# Fitting a minibinder to the helices of a HEPN domain

The surface this binder covers is mostly helical, a spread of small and nonpolar side chains bordered by polar and charged ones. It belongs to a HEPN domain-containing protein from Actinomycetes, and the sequence here may be a single domain of it.

Target sequence: MDWPRDRWIGYVSGYRKAATLIVDNVAIAGRDQDYLVYPFLMCWRHHIELQLKNLYLLLHRWHRSSAEPQRTHKISLLWHKVRPLLERACPDDDAEIVHVTRILTQLDEFDPSSEHFRYPMLNDGSDTLGTLGRIHLRGFHETMEGVANYLDAVDTGLRVMIDNRDDYERETALWSEG

The binder has 74 residues and meets the target with beta strands and loops.

Starting binder: SFGRKVRVMDYNVYIYKLNGYYFLFVELDDGERRFIGASDSDVSEDELRRIIALALERWERGDDRPLVLLRRRR

A model of the two together, with the target as the first chain:
């Protein structure tokens, strides 16, 4: 990842903040859902995508294994790569991981390649907006916040565990040299 | 929902168990969750009150480093 950490965190947080502004505005104004549902879903989808890409790298750092940068935009593919690494790092999280899997599978059903959120028509001519118009924005937003908050907690926890391991090994190496 | 939520001193506190450790987050006025510390054992409500009070005092001084309570492995 080329970006400084502060700039990357701002970039990832911006999409979530935008989705929050949209859902709050629709709730207050009572209108414009038809215009705003597409960018709302794209913001959440992109936020989750960026979290998963970052978590994939962090989990490989925890496991001391080689990671290839993930080029896919498919949430299900990203999650499929993250899940086994996470299960190995966090064996207590079985219920949470099953719940996340269900939610992210559902998210992929709306736009498995990110094409639908960029264009109102699919390549086969089907109407993306008709499907999106039936989404309960507040319920979807709360579900996405649950996932995002969990992934953030995992990220924080892994960083603390890595730092703790590094501190222990530095102290152990100093004893071995002395 | 994910993790465990506890209401303490007018704050929502979220507790996530990860690899045998407990990671504590407090929800701020803007809805942002700030990491406040980690423990190698579950935290009672009385301990949460003490941890929140300490975090608030440190934040008043501009010290927002987390309270890491992890025991070193041997």
């Amino acid at each position: 990842m080329d970006w400084p950490r502060d700039r990357w965190i701002g970039y990832v947080s911006g999409y979530r903040k935008a989705a929050t502004l949209i859902v709050d505005n629709v709730a207050i104004a009572g209108r414009d859902q038809d215009y705003l549902v597409y960018p709302f879903l794209m913001c959440w989808r992109h936020h989750i995508e960026l979290q998963l890409k970052n978590l994939y790298l962090l989990l490989h750092r925890w496991h001391r294994s080689s990671a290839e940068p993930q080029r896919t935009h498919k949430i299900s593919l990203l999650w499929h790569k993250v899940r086994p690494l996470l299960e190995r790092a966090c064996p207590d999280d079985d219920a949470e991981i099953v719940h996340v899997t269900r939610i992210l599978t559902q998210l992929d059903e709306f736009d498995p390649s990110s094409e639908h959120f960029r264009y109102p028509m699919l390549n086969d001519g089907s109407d993306t907006l008709g499907t999106l118009g039936r989404i309960h924005l507040r319920g979807f937003h709360e579900t996405m916040e649950g996932v995002a908050n969990y992934l953030d907690a995992v990220d924080t926890g892994l960083r603390v565990m890595i730092d703790n391991r590094d501190d222990y090994e530095r102290e152990t190496a100093l004893w071995s040299e002395g | 929902s994910f993790g465990r939520k506890v209401r303490v001193m007018d704050y929502n506190v979220y507790i996530y168990k990860l690899n045998g450790y407990y990671f504590l987050f407090v929800e701020l006025d803007d809805g942002e969750r700030r990491f406040i510390g980690a423990s190698d054992s579950d935290v009672s409500e009385d301990e949460l009150r003490r941890i929140i009070a300490l975090a608030l005092e440190r934040w008043e001084r501009g010290d927002d480093r987390p309270l890491v309570l992890l025991r070193r492995r041997r």

Every change in binding described here is a computer model's prediction, as is every structure, and none comes from an experiment. Each round makes one or two swaps in the parent, the best design so far.

## Round 1

Problem: Binder F25, on strand 3, rests against target A153 and T156, while binder loop residue R73 grazes target Y168. What do F25->M and R73->M do together?

Solution: Predicted binding is weaker, and the parent stays. M25 keeps only A153, while M73 reaches target M161 and N164. The binder shifts, losing contact with target V100 and V154. The missing ring may be responsible, but neither swap is tested alone.

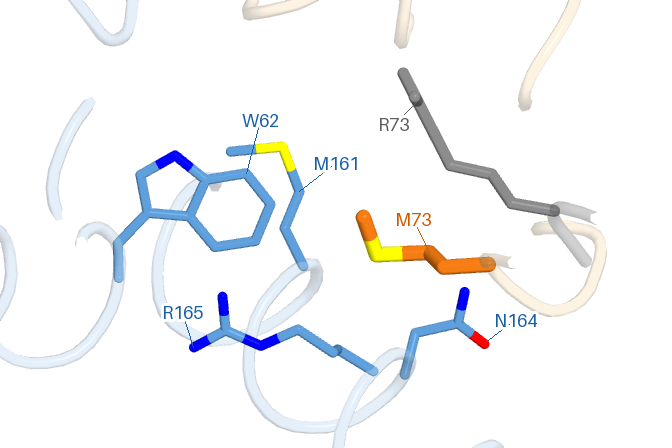
R73->M near target W62, M161, N164 and R165, with the old side chain gray, the new one orange and target residues blue. The close-ups each come from a single predicted structure, whose polar contacts are dashed; the text follows the consensus of the predictions, so the two can differ.

## Round 2

Problem: On strand 2, binder Y16 lies against target A153. How does Y16->N fare?

Solution: The calculation disfavors it, so it is dropped. N16 still touches A153. Binder L18 trades target V154 for L158, and binder K17 gains a salt bridge to target D92. A small amide probably covers this nonpolar spot less well than an aromatic ring.

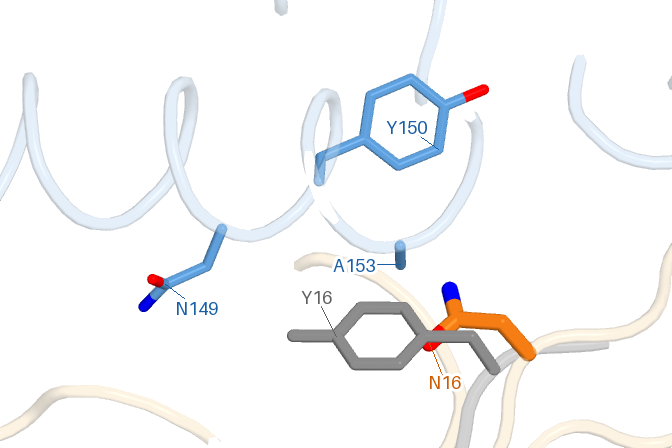
Y16->N beside target N149, Y150 and A153.

## Round 3

Problem: What if the same tyrosine over target A153 becomes long and positively charged, through Y16->R?

Solution: This is a poorer predicted binder, and Y16 stays. R16 of the binder forms a salt bridge with target D93, but the pose moves, and binder F2 leaves target H99, V100 and G146 while picking up A153. The charge pair apparently cannot repay the disturbed packing.

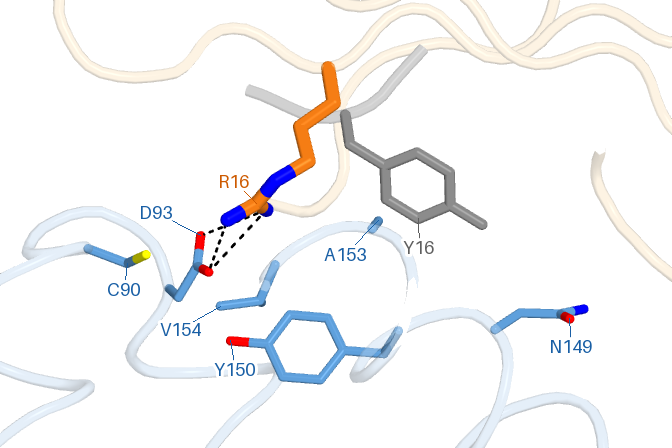
Y16->R among target C90, D93, Y150 and A153.

## Round 4

Problem: Binder F35, on strand 4, covers target T156 and V160. What follows from F35->Q?

Solution: Predicted affinity decreases sharply, and the swap is discarded. The model cannot place this variant reliably, so its contacts are unknown. The methyl groups of threonine and valine plausibly need a nonpolar partner, a role that suits glutamine poorly.

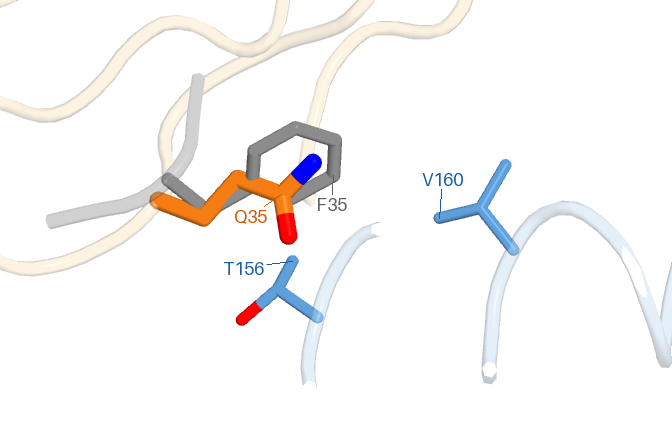
F35->Q laid onto the parent's pose, by target T156 and V160.

## Round 5

Problem: Binder R33, also on strand 4, leans on target N149. What does reversing its charge with R33->E do?

Solution: Predicted binding is stronger, and this design becomes the parent. E33 keeps the contact and adds a hydrogen bond to N149. Nearby, the backbone of binder G31 bonds to target R16 and N149, and binder E32 settles against target R16. A shorter side chain able to accept a hydrogen bond seems to draw this stretch of strand onto the target.

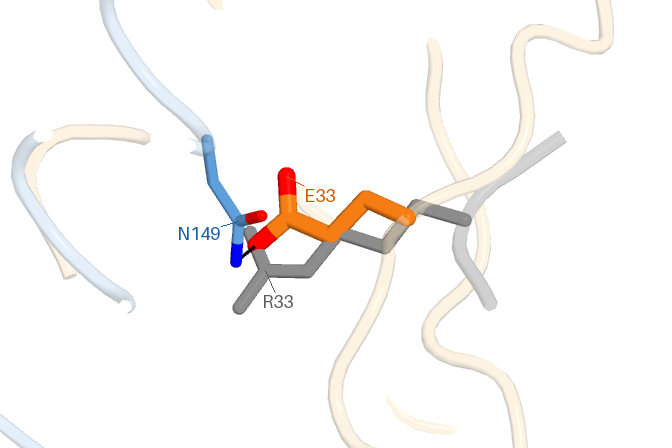
R33->E next to target N149.

## Round 6

Problem: The binder's K17, on strand 2, only brushes target D93. Does K17->R matter?

Solution: The score is essentially level, so the parent stands. R17 makes a salt bridge with target D92. Such pairs often yield little at a surface, where water already satisfies both charges, and that may apply here.

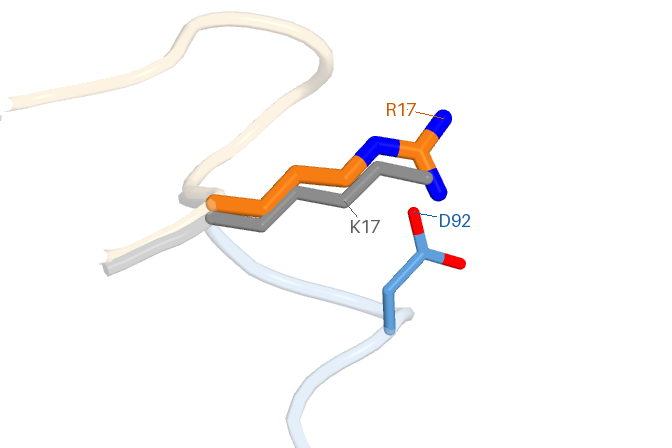
K17->R with target D92.

## Round 7

Problem: Binder E33 touches target N149 and hydrogen-bonds to it. What happens with E33->K?

Solution: The variant is far inferior by the score, and E33 remains. K33 still touches N149, but its hydrogen bond is gone, as are the bonds from binder G31 and the contact of binder E32 with target R16. Like arginine, lysine cannot accept a side-chain hydrogen bond, and its charge may be unwelcome near target R16.

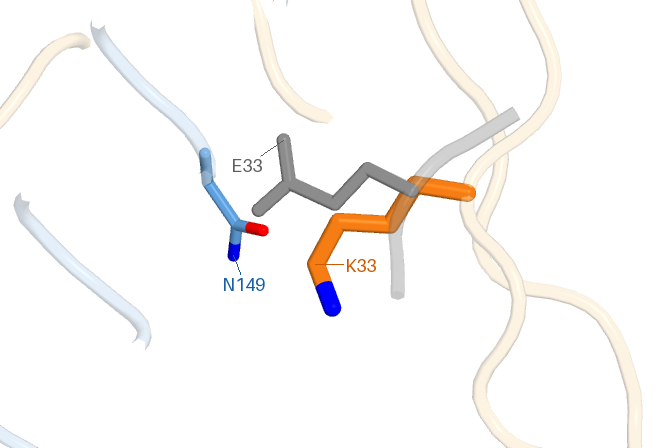
E33->K alongside target N149.

## Round 8

Problem: Binder D40, on strand 4, has no lasting contact with the target. What is the effect of D40->P?

Solution: The calculation favors it, and P40 joins E33 in the parent. Proline makes no lasting contact either, so the interface does not explain the gain. Its ring restricts the backbone and might steady the binder's shape.

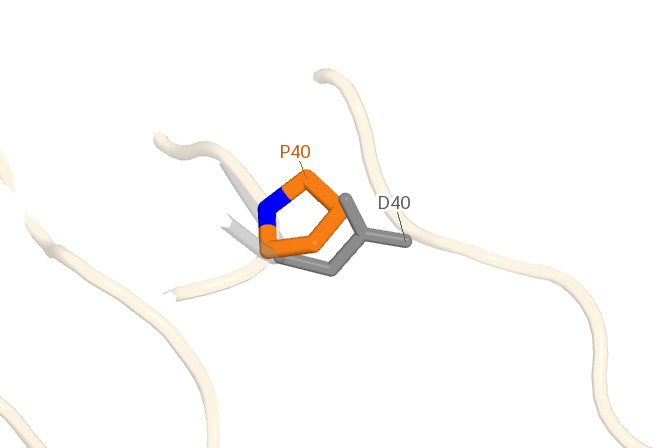
D40->P, with no target residue near enough to draw.

## Round 9

Problem: The neighboring binder residue, S39, likewise lacks a steady partner on the target. How does S39->T compare?

Solution: Predicted affinity is about the same, and the swap is not kept. Threonine generally suits strands, but its extra methyl group finds no stable contact with the target.

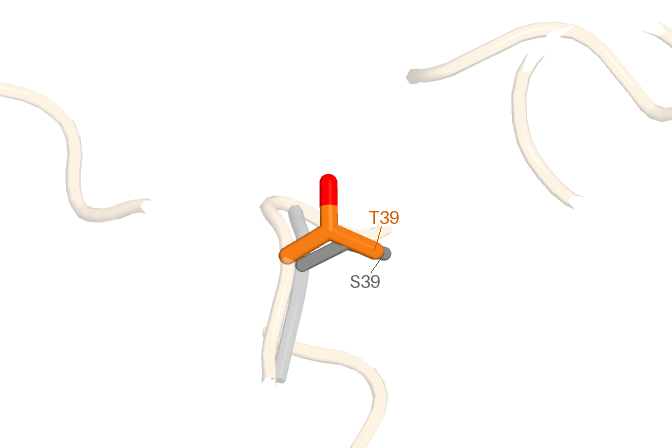
S39->T, with no target residue within drawing range.

## Round 10

Problem: Binder F23, on strand 3, lies over target G157 and V160. What comes of F23->E?

Solution: Predicted binding is much weaker, and F23 is retained. No trustworthy pose emerges. Glycine leaves a shallow hollow on a helix that a ring can cover, whereas a carboxylate there would probably shed water without finding a compensating charge.

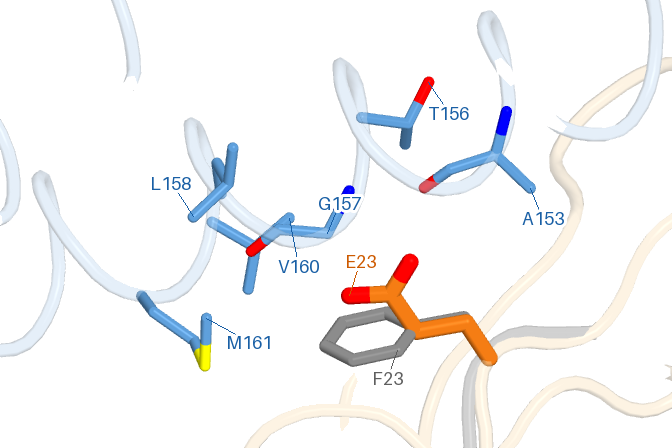
F23->E laid onto the parent's pose, near target T156, G157, V160 and M161.

## Round 11

Problem: Binder L18, on strand 2, nestles among target C90, G157 and L158, and binder E33 bonds to target N149. How do L18->K and E33->L fare as a pair?

Solution: The pair is strongly disfavored by the calculation and set aside. K18 holds only C90, and L33 touches N149 without a hydrogen bond. Binder F2 slides from target E96, H99 and V100 toward N149 and A153. Either a charge in a nonpolar site or the lost bond could be costly, and their shares cannot be separated.

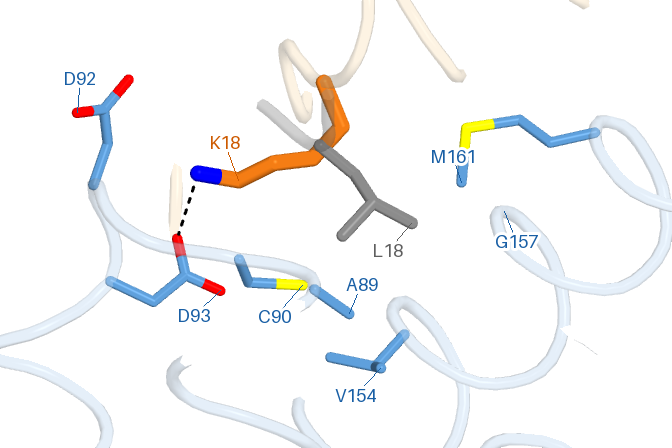
L18->K amid target C90, D92, D93, V154 and G157.

## Round 12

Problem: Binder F35 spans target T156 and V160. What does a branched aliphatic side chain do there, in F35->I?

Solution: The result is a far poorer predicted binder, leaving the parent in place. I35 reaches only T156. Binder L70 also loses V160, and binder G31 and E32 let go of target R16. Taken with glutamine's result, this suggests that the site needs the ring's breadth as well as its nonpolar character.

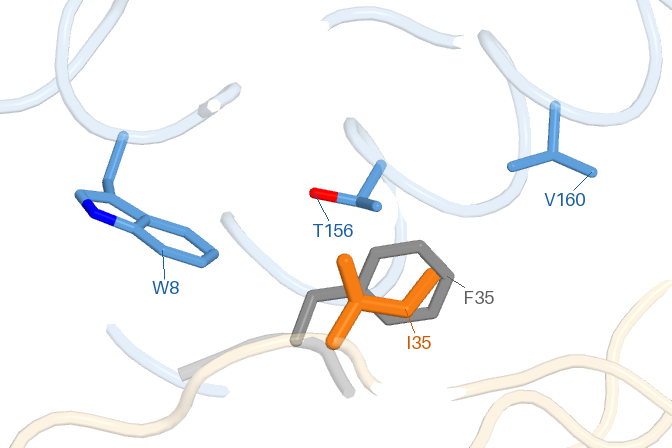
F35->I near target W8, T156 and V160.

## Round 13

Problem: From a loop, binder N19 touches target M161. What does N19->S change?

Solution: Predicted binding hardly moves, and N19 stays. S19 keeps M161 and hydrogen-bonds to the backbone of target A89, while binder G31 and E32 lose target R16. The gain and losses may cancel.

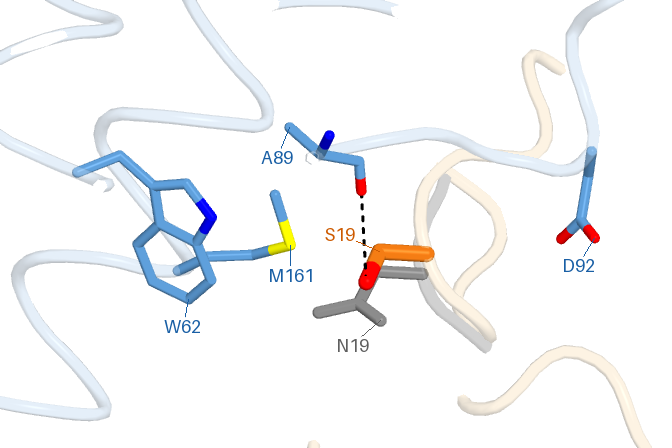
N19->S with target W62, A89, D92 and M161.

## Round 14

Problem: Binder L18 contacts target C90, G157 and L158. Binder E32, on strand 4, rests on target R16 and forms a salt bridge with target K17. What results from L18->M with E32->D?

Solution: Predicted affinity decreases, and neither swap is kept. M18 exchanges L158 for target V154, while D32 pairs with target R16 instead of K17. Aspartate's shorter reach or methionine's greater flexibility could be the cause.

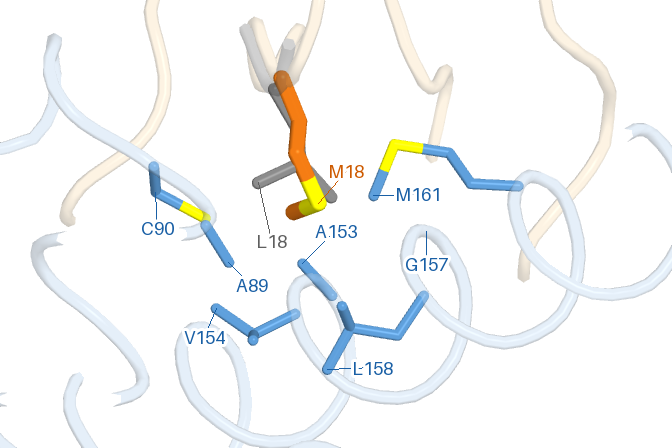
L18->M among target C90, V154, G157 and L158.

## Round 15

Problem: R74, at the binder's C terminus, makes glancing contact with target Y168. How does R74->L perform?

Solution: The calculation has no real preference, so the parent is unchanged. L74 has no persistent contact with the target, suggesting that this position contributes little.

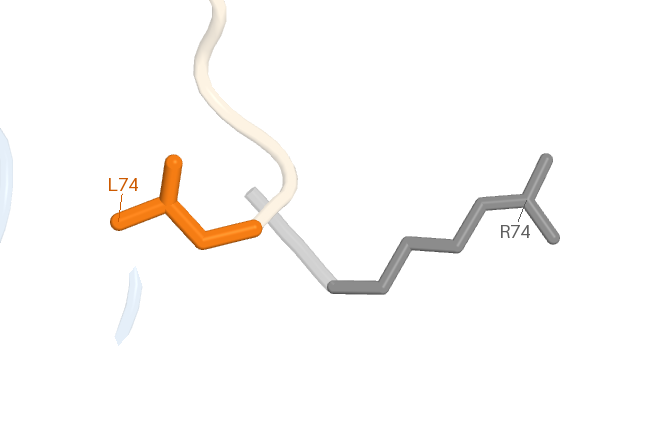
R74->L, with the old binder laid onto the new pose and no target residue close enough to draw.

## Round 16

Problem: Binder F23 covers target G157 and V160. What happens when F23->Y adds a hydroxyl?

Solution: The two designs are comparable by the score, and F23 stays. Y23 covers the same residues, and binder N19 gains a backbone hydrogen bond to target D92. Set against glutamate's result, this points to the ring as the important feature.

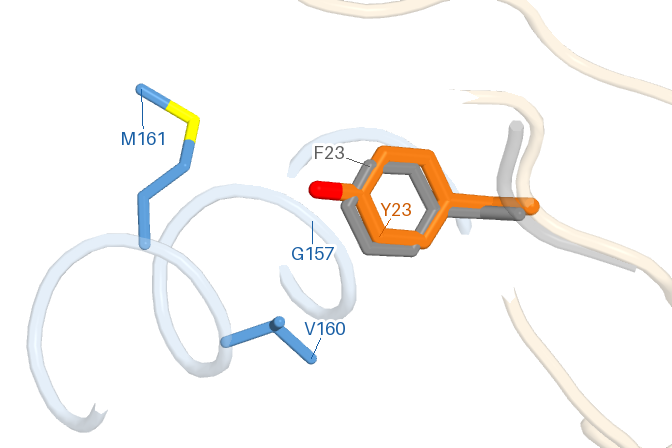
F23->Y by target G157, V160 and M161.

## Round 17

Problem: Binder E33 hydrogen-bonds to target N149, while binder S39 has no regular target contact. What do E33->Q and S39->T bring together?

Solution: Predicted affinity increases, and both swaps enter the parent. Q33 lies against N149 and bonds to its backbone, and the backbone of binder G3 gains a bond to target E96. T39 still has no steady contact. Since S39->T alone makes little difference on the same parent, glutamine is the likelier cause, though the two may cooperate. Its amide can donate a hydrogen bond as well as accept one, so negative charge seems unnecessary here.

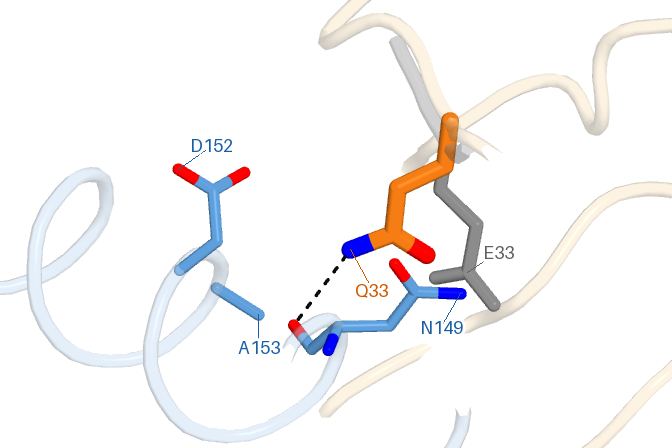
E33->Q beside target N149, D152 and A153.

## Round 18

Problem: Binder loop residue F2 sits in a pocket of target E96, H99, V100, I103, G146, V147 and Y150. What does F2->I do?

Solution: Predicted binding is roughly unchanged, and the parent keeps F2. I2 retains E96, H99, V147 and Y150 but loses the rest. A smaller nonpolar side chain apparently fills enough of the pocket.

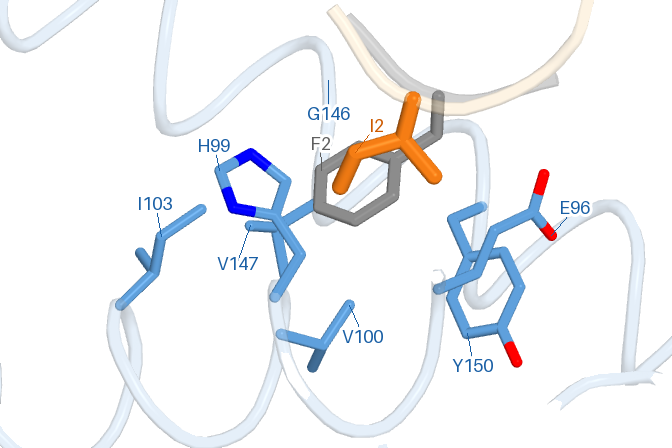
F2->I among target E96, H99, V100, I103, G146, V147 and Y150.

## The resulting design

The best design comes from round 17. It differs from the start by R33->Q, S39->T and D40->P, is far superior to it by the score, and has a confidently predicted interface.

Final binder: SFGRKVRVMDYNVYIYKLNGYYFLFVELDDGEQRFIGATPSDVSEDELRRIIALALERWERGDDRPLVLLRRRR

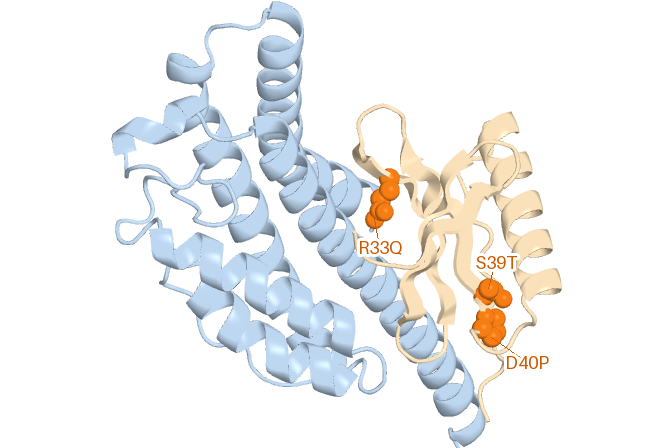
The whole final complex, with the target pale blue, the binder pale orange and side chains that differ from the start as orange spheres.

## What this target wants

The predictions favor a sheet that lays aromatic rings over target A153, T156, G157 and V160. Binder position 35 prefers phenylalanine to both glutamine and isoleucine, position 23 takes phenylalanine or tyrosine, and position 16 prefers tyrosine to asparagine or arginine. Binder F25 and L18 also look worth keeping, though they are changed only in paired swaps. The pocket around target V147 and Y150 accepts phenylalanine or isoleucine from binder position 2.

At the polar border, the calculation favors a hydrogen-bonding partner for target N149 at binder position 33, either glutamate or, apparently better, glutamine, with binder G31 and E32 held against target R16. Away from the interface, it favors proline at binder position 40.

The predictions argue against charged or small polar side chains in place of the sheet's rings, and against lysine or arginine at binder position 33. They also give little reason to chase salt bridges to target D92 or D93, which form without improving predicted binding.